# Shaping a nanobody against a SPOR domain-containing protein

The target is a SPOR domain-containing protein from Candidatus Woesearchaeota.

Target sequence: MTGLEKIVKGEFFIRFDEGMLKEEQARELLESAGIEIIYHYITGVYQVKVPEKDYDSAFSKLEEMKEKKYIKSIEPVYRTNAF

Starting nanobody, numbered sequentially along the chain: QVKLEESGGGLVQAGGSLRLSCAASGSISSFDMVGWFRQAPGKEREFVADIFIRSGRLYYADSVKGRFTIYRDNYKNTVYLQMNSLKPEDTAVYYCNAFNVNTVTDYWGQGTQVTVSS

The predicted pose of the binder on its target:
């Protein structure tokens, strides 16, 4: 049925280009943009949260970093509501 | 417990092809991302390719773009890495990896050796 998996508004998976940024620099960029790091997977992917009130400006910064090749991927987070 | 098992590695001539498989004991539909990393002797582990399961989007390292293709087969519960136009620099142990946001859990396979002879 529908609704099993929904986009978690404001949460994204991000993979940085490791040749462009070290982990410390990646964390600083996210923090300076007001983006909260929820978790850093050992696979290298960051799960982040963009505040609702700053969503458009923070998301624009993420897209700019991807255009400049600092970010390899930005993917939405999905979550299944429990029954 | 979910386990990842790689296979399909081996010795191949430069210019040749191999297909790696990553089989999951659980459903690959439950992962948020499945991907491949590789590590050559004396080097750090590096990203090769991944697939984000929910969106279907594929991402590649620049060094393999155009030569490698990642794809999934839900029927066989497997993610594949098709490697074409192999070069000696592709020689490495290839690891399958994945994560699931709901359990906040990373999974990592044991690796499969790929050796490309000149």
């Amino acid at each position: 049925m529908t609704g099993l998996e929904k986009i978690v508004k404001g949460e994204f998976f991000i993979r940085f280009d490791e040749g462009m940024l070290k982990e410390e620099q990646a964390r600083e960029l996210l923090e300076s943009a007001g983006i909260e790091i929820i978790y850093h997977y050992i696979t290298g992917v960051y799960q982040v949260k963009v505040p609702e009130k700053d969503y458009d400006s923070a998301f624009s910064k993420l897209e700019e970093m991807k255009e400049k090749k600092y970010i390899k991927s930005i993917e939405p987070v999905y979550r299944t509501n429990a029954f | 417990q979910v386990k990842l098992e790689e296979s399909g590695g081996g010795l191949v001539q430069a210019g040749g092809s191999l297909r790696l498989s990553c089989a999951a004991s659980g459903s690959i539909s439950s992962f948020d991302m499945v991907g491949w990393f590789r590590q050559a002797p004396g080097k750090e582990r590096e990203f090769v390719a991944d697939i984000f399961i929910r969106s279907g989007r594929l991402y590649y390292a620049d060094s393999v773009k155009g030569r490698f293709t990642i794809y999934r087969d839900n029927y066989k519960n497997t993610v594949y890495l098709q490697m074409n136009s192999l070069k000696p620099e592709d020689t490495a142990v290839y690891y399958c990896n994945a994560f699931n946001v709901n359990t906040v859990t990373d999974y990592w396979g044991q690796g499969t050796q790929v050796t490309v002879s000149s």

All structures and outcomes here are computed predictions, and none has been tested by experiment.

## Candidate 1: N100S

The nanobody's Asn100, in CDR3, becomes a smaller serine. The starting design has no reliable placement on the target, so the asparagine's partners are unknown. Predicted binding is reduced. The candidate cannot be placed with confidence either, leaving no contacts to explain the result, and the starting sequence remains the working design.

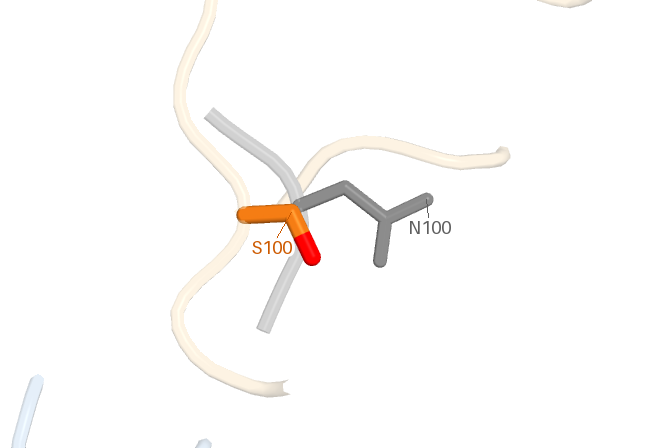
N100S with the old binder overlaid on the new pose, the old side chain in gray and the new in orange; target residues, blue in close-ups, are too distant to appear here. Throughout, dashed lines are the polar contacts of just the one model drawn; the discussion ignores those that don't recur across predictions.

## Candidate 2: Y59R

In the binder's CDR2, aromatic Tyr59, whose partners are likewise unknown, gives way to a positively charged arginine. This replacement is expected to reduce affinity. With the complex still uncertain, no structural reason can be given, and tyrosine stays.

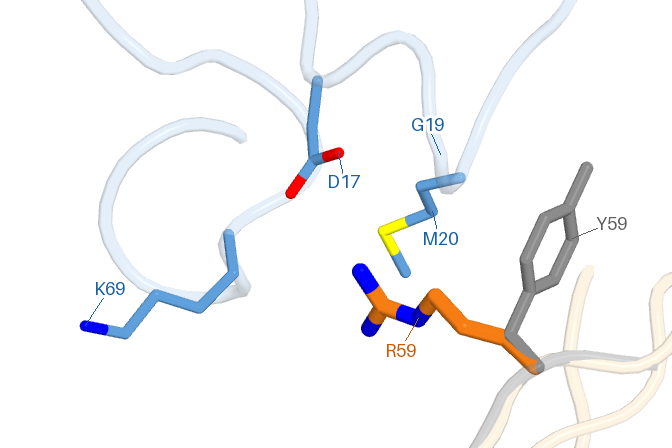
Y59R with the old binder overlaid on the new pose, beside target Asp17, Gly19, Met20 and Lys69.

## Candidate 3: D106N

This replacement removes the negative charge of the binder's Asp106, a CDR3 residue with no dependable contacts, while keeping its shape. Predicted binding falls. The nanobody again has no settled position, so the role of the charge is unclear. The working design keeps Asp106.

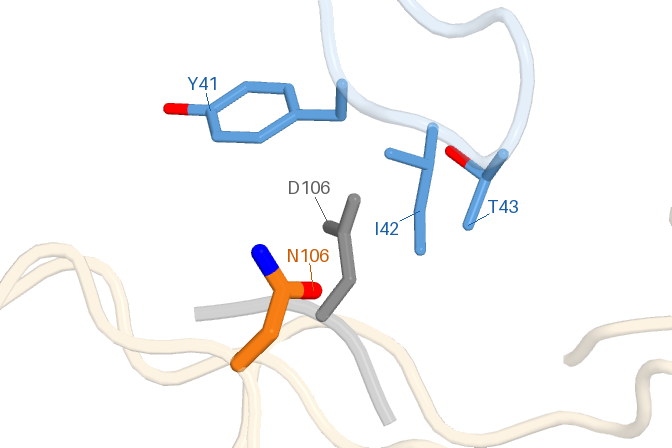
D106N with target Tyr41, Ile42 and Thr43.

## Candidate 4: F52W, S55T and Y59R

Three binder residues in CDR2 change together, none with known partners: Phe52 grows to tryptophan, Ser55 becomes threonine, and Tyr59 becomes arginine. Affinity is expected to drop. Y59R was unfavorable alone and may contribute here, but there is no trustworthy pose to interpret. All three are set aside.

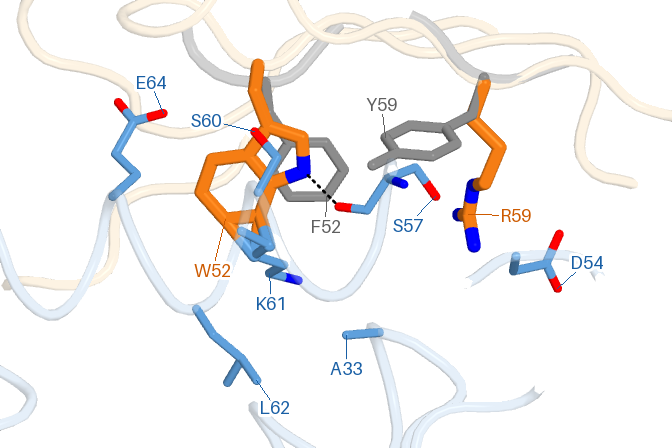
Y59R and F52W with the old binder overlaid on the new pose, near target residues including Asp54, Lys61 and Glu64.

## Candidate 5: D32N, R54F and F99V

Each binder loop receives a replacement. Asp32 in CDR1 becomes neutral asparagine, Arg54 in CDR2 becomes phenylalanine, and Phe99 in CDR3 shrinks to valine. None of the old residues has assignable contacts.

Predicted binding is improved, and the nanobody now adopts a credible pose. Asn32 rests against target Phe13 and hydrogen bonds to the backbone of target Tyr78. Phe54 lies against target Tyr78 and Thr80, while Val99 meets target Tyr41. Shedding two charges plausibly suits this aromatic surface, though no single replacement can take the credit. This becomes the working design.

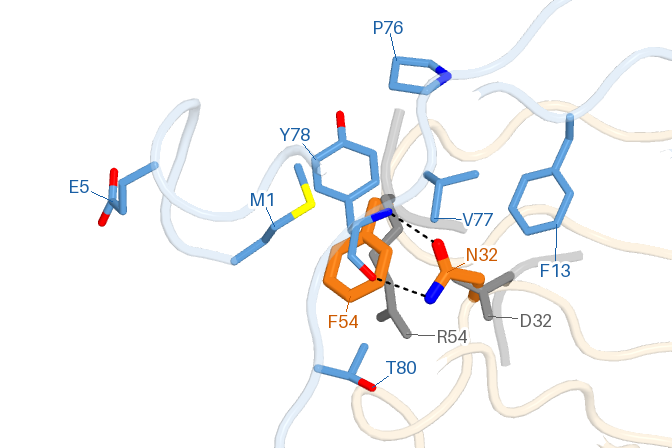
R54F and D32N among target residues including Phe13, Tyr78 and Thr80.

## Candidate 6: N32S

Serine replaces the binder's Asn32, which touches target Phe13 and hydrogen bonds to the backbone of target Tyr78. The change reduces predicted binding. Ser32 still meets Phe13 but loses the hydrogen bond, probably because it is too short. Elsewhere, binder Asn102 loses its bonds to the target backbone at Thr80 and Asn81, and binder Val2 leaves target Phe83. Asn32, which may help hold this whole stretch in place, is retained.

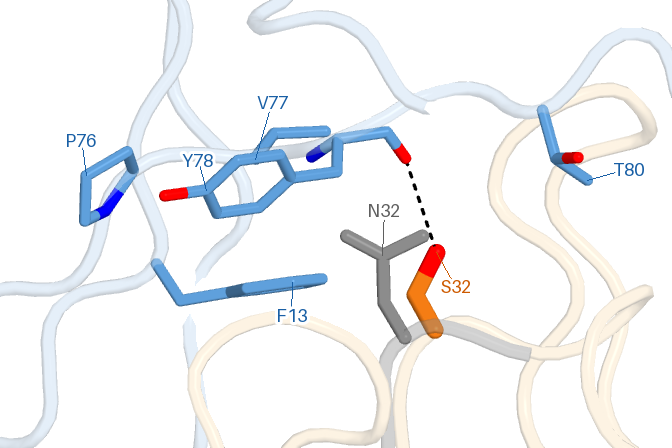
N32S with target Phe13, Pro76, Val77, Tyr78 and Thr80.

## Candidate 7: S30Q, F52Q and F54R

The binder's Ser30, whose backbone hydrogen bonds to target Thr80, becomes glutamine. So does Phe52, which covers target Phe13, Val45 and Glu75. Phe54, lying against target Tyr78 and Thr80, returns to arginine.

Together these are expected to reduce affinity. Gln30 only grazes Thr80, Gln52 keeps just Glu75, and Arg54 keeps just Tyr78. Binder Tyr59 also shifts from target Lys72 to Ser73 and Glu75. Losing two aromatic rings and some of their packing is a likely cause, although the effects cannot be separated. The working design stands.

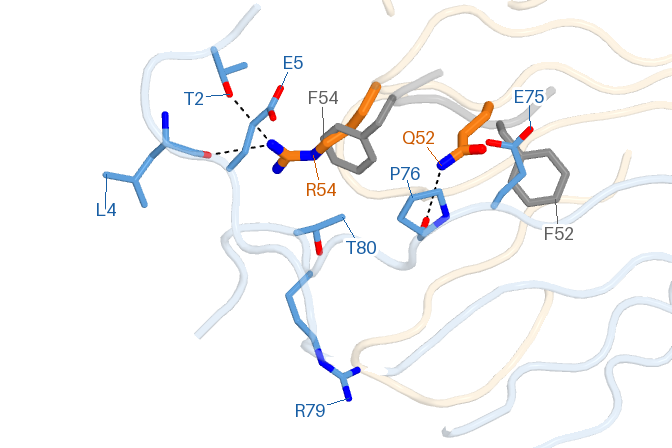
F54R and F52Q near target residues including Glu75, Pro76, Arg79 and Thr80.

## Candidate 8: N102D

Asn102 in the binder's CDR3 hydrogen bonds to target Thr80 and to the backbone of both Thr80 and Asn81. With aspartate in its place, predicted binding is essentially unchanged. Asp102 keeps a bond to Thr80 but loses the backbone bonds, and binder Val2 and Ser30 lose touch with target Phe83. The contacts do not explain why this costs so little. Asn102 stays.

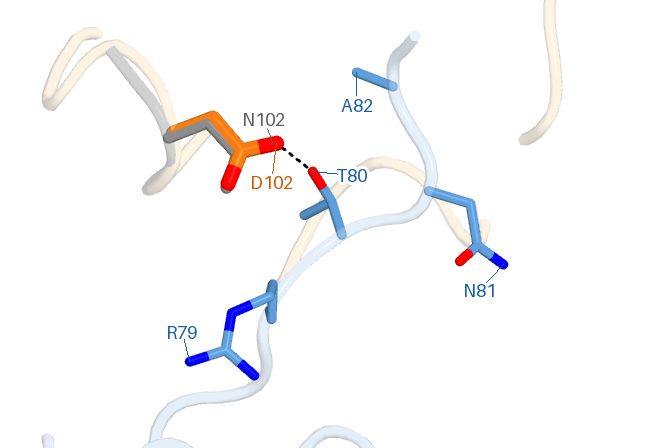
N102D with target Arg79, Thr80, Asn81 and Ala82.

## Candidate 9: R57L

The binder's Arg57, in CDR2, lies against target Glu75 and forms a salt bridge with it. Replacing it with leucine is expected to enhance affinity greatly. Leu57 still touches Glu75, and the salt bridge is gone, so the contacts alone do not account for the gain. One possibility is that an exposed ion pair barely repays the cost of desolvating and immobilizing arginine, whereas leucine covers the glutamate's carbon chain more cheaply. Leu57 joins the working design.

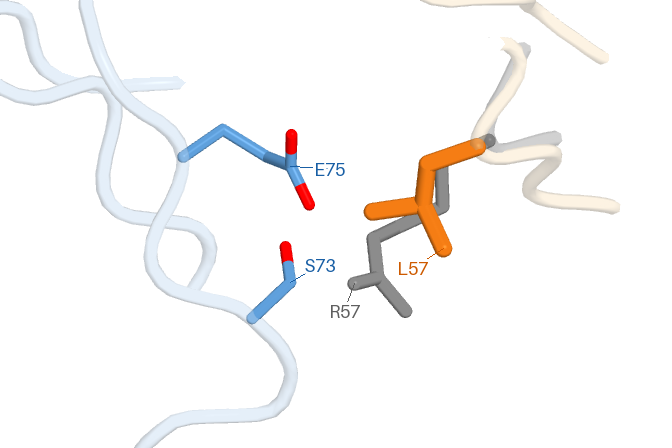
R57L with target Ser73 and Glu75.

## Candidate 10: S29Q

Ser29 in the binder's CDR1, which only brushes target Thr80, is lengthened to glutamine. There is no appreciable change in predicted binding. Gln29 makes the same glancing contact, suggesting a position at the rim where extra length finds little to hold. The replacement is not carried forward.

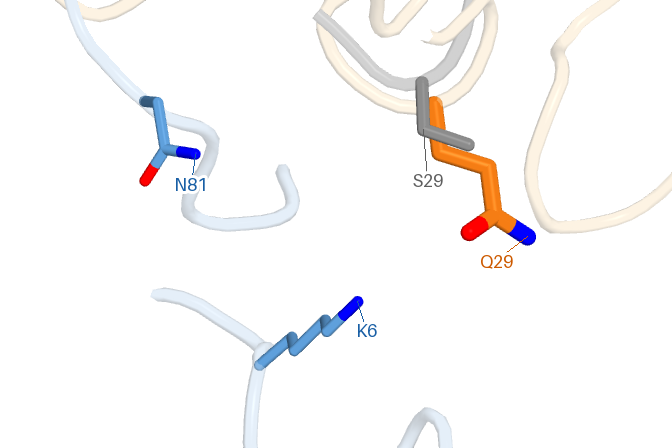
S29Q with target Lys6 and Asn81.

## Candidate 11: M33L

Leucine takes the place of the binder's Met33, a CDR1 residue resting on target Val45. Predicted binding improves. Leu33 keeps that contact and also reaches target Thr43. Both side chains are hydrophobic, but the branched, less flexible leucine probably fits this patch more snugly. The working design takes on Leu33.

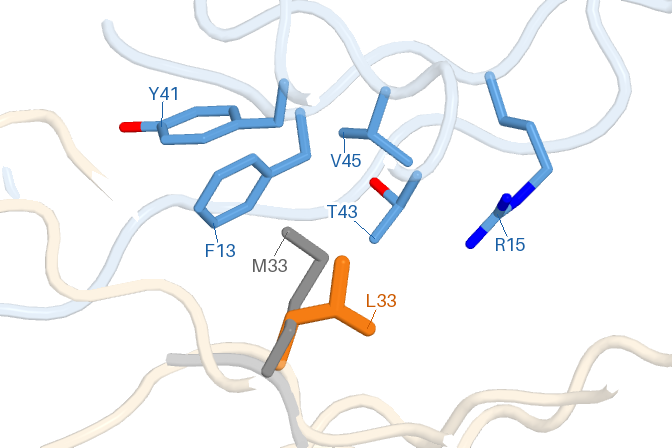
M33L with target Phe13, Arg15, Tyr41, Thr43 and Val45.

## Candidate 12: N102D

Aspartate again replaces the binder's Asn102, now with Leu33 and Leu57 present. The asparagine still bonds to target Thr80 and the backbone of Thr80 and Asn81. Expected affinity stays about level. Asp102 touches and hydrogen bonds to Thr80 and keeps the Asn81 backbone bond, while binder Phe31 and Asn100 lose contact with target Phe83. Either of these similarly shaped polar residues appears acceptable, and the working design keeps asparagine.

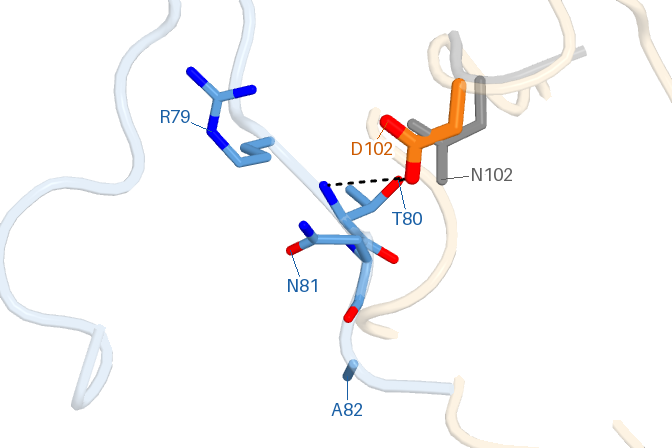
N102D beside target Arg79, Thr80, Asn81 and Ala82.

## Candidate 13: T105S

The binder's Thr105, in CDR3, makes only faint contact with target Tyr41, and serine removes its methyl group. Predicted binding is effectively unchanged. Ser105 skims Tyr41 just as lightly, so the methyl probably contributes little. Thr105 remains.

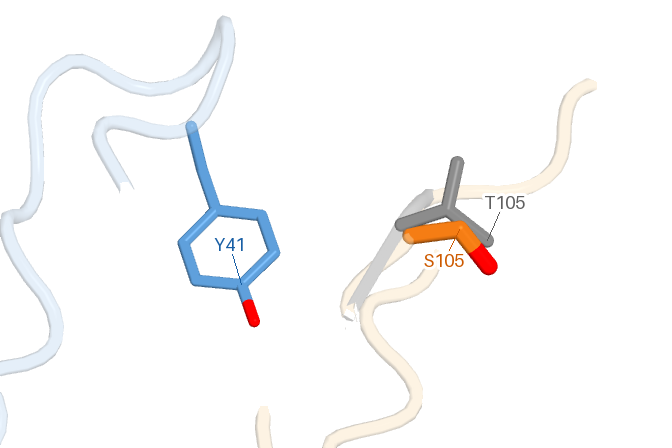
T105S with target Tyr41.

## Candidate 14: F31L, S55T and V99F

The binder's Phe31, which touches target Phe83, becomes leucine. Ser55, hydrogen bonded to target Glu75, becomes threonine. Val99, seated against target Phe13 and Tyr41, returns to phenylalanine.

Predicted binding is sharply reduced. Leu31 has no lasting target contact, and Phe99 keeps Tyr41 but trades Phe13 for target Tyr39. Thr55 retains its bond and adds packing against target Glu75 and Pro76. Elsewhere, binder Ser30 and Phe54 lose contacts with target Thr80 and binder Val2 leaves Phe83, while new contacts form with target Glu5 and Arg79. A smaller residue at 31 and a bulkier one at 99 may shift the interface, but neither is tested alone. None of the three is kept.

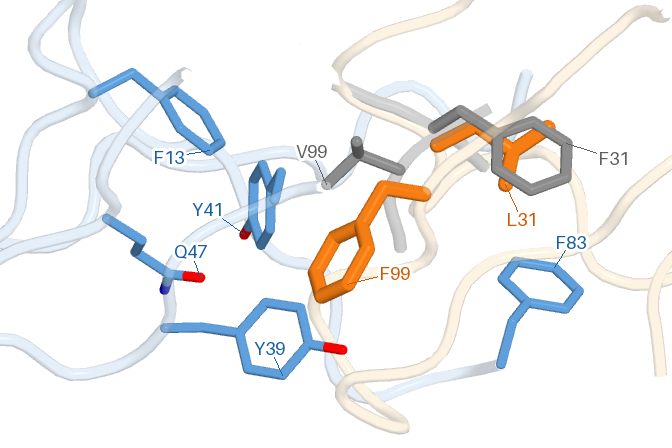
V99F and F31L with target Phe13, Tyr39, Tyr41, Gln47 and Phe83.

## Candidate 15: L33P, L57R and V99F

Proline replaces the binder's Leu33, which contacts target Thr43 and Val45. Leu57, against target Glu75, reverts to arginine, and Val99, against target Phe13 and Tyr41, reverts to phenylalanine.

A large loss of affinity is expected, and the nanobody can no longer be placed reliably. L57R undoes a strongly favorable replacement, proline may distort CDR1 by restricting its backbone, and Phe99 may crowd the interface. Their shares of the loss are unknown, and the working design is left as it is.

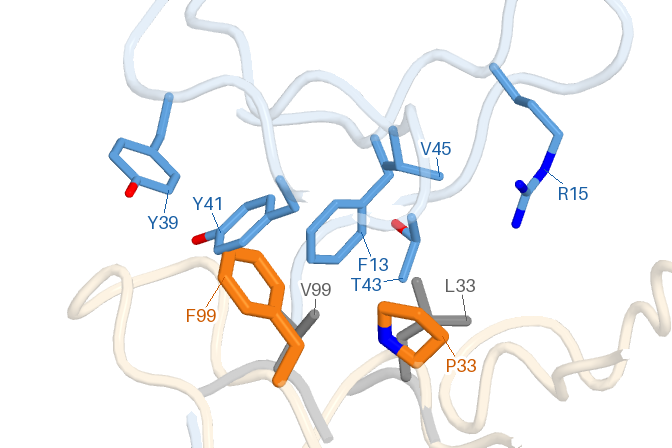
V99F and L33P with the candidate overlaid on the earlier pose, near target residues including Phe13, Tyr41, Thr43 and Val45.

## Candidate 16: N32H, Y59D and V99I

The binder's Asn32, which touches target Phe13 and Tyr78 and bonds to the latter's backbone, becomes histidine. Tyr59, lying against target Arg15 and Lys72, becomes aspartate. Val99, on target Phe13 and Tyr41, grows to isoleucine.

The combination reduces predicted binding, even though Asp59 forms salt bridges with both Arg15 and Lys72. His32 keeps Phe13 and the backbone bond but leans on target Thr80 in place of Tyr78, and Ile99 loses Phe13. Binder Ser30 and Asn102 also lose hydrogen bonding with Thr80. The larger residues at 32 and 99 may disturb the fit, or the salt bridges may not make up for the tyrosine ring. The candidate is not adopted.

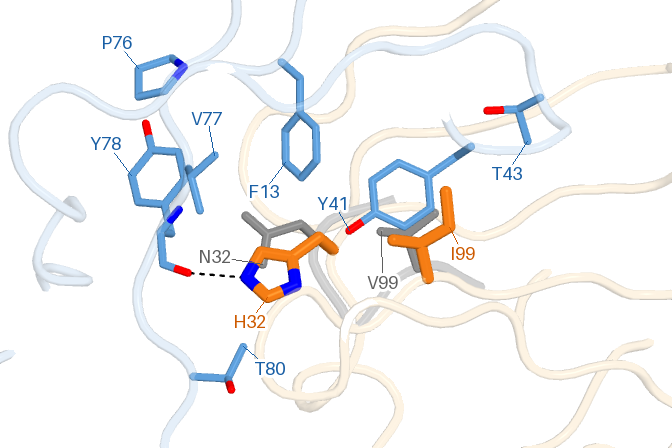
N32H and V99I among target residues including Phe13, Tyr41, Tyr78 and Thr80.

## The resulting design

The best design overall is candidate 11, which carries D32N, M33L, R54F, R57L and F99V. Its predicted binding is greatly improved over the start, and its interface is modelled with confidence.

Final sequence: QVKLEESGGGLVQAGGSLRLSCAASGSISSFNLVGWFRQAPGKEREFVADIFIFSGLLYYADSVKGRFTIYRDNYKNTVYLQMNSLKPEDTAVYYCNAVNVNTVTDYWGQGTQVTVSS

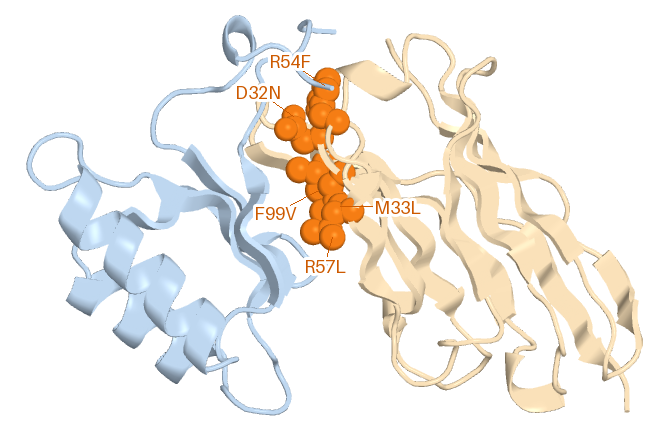
The whole final complex, with the target in pale blue, the binder in pale orange and side chains that differ from the start as orange spheres.

## What this target wants from a binder

The predictions favor hydrophobic cover for the target's strands. Binder Phe52, Val99 and Val101 gather around target Phe13, and leucine outperforms methionine at binder position 33, over target Thr43 and Val45. The binder's framework adds Phe37 and Trp108 against target Ile42.

Along the target's terminal loop, they favor hydrogen bond partners flanked by aromatic rings. Binder Asn32 reaches the target backbone at Tyr78 where serine does not, and binder position 102 accepts asparagine or aspartate beside target Thr80. Binder Phe54 covers target Tyr78 and Thr80, while binder Phe31 and Tyr107 meet target Phe83.

Charges need not always be paired. Binder Asp50 forms a salt bridge with target Arg15, yet beside target Glu75 the predictions strongly prefer leucine to arginine at binder position 57, with binder Ser55 supplying a hydrogen bond.

The predictions argue against Ser32 and Arg57 in the binder. Less certainly, because the replacements come in groups, they also disfavor removing the rings at 31, 52, 54 and 59, placing proline at 33, or exceeding valine's size at 99. The replacements tried at the binder's rim, at 29 and 105, make little predicted difference.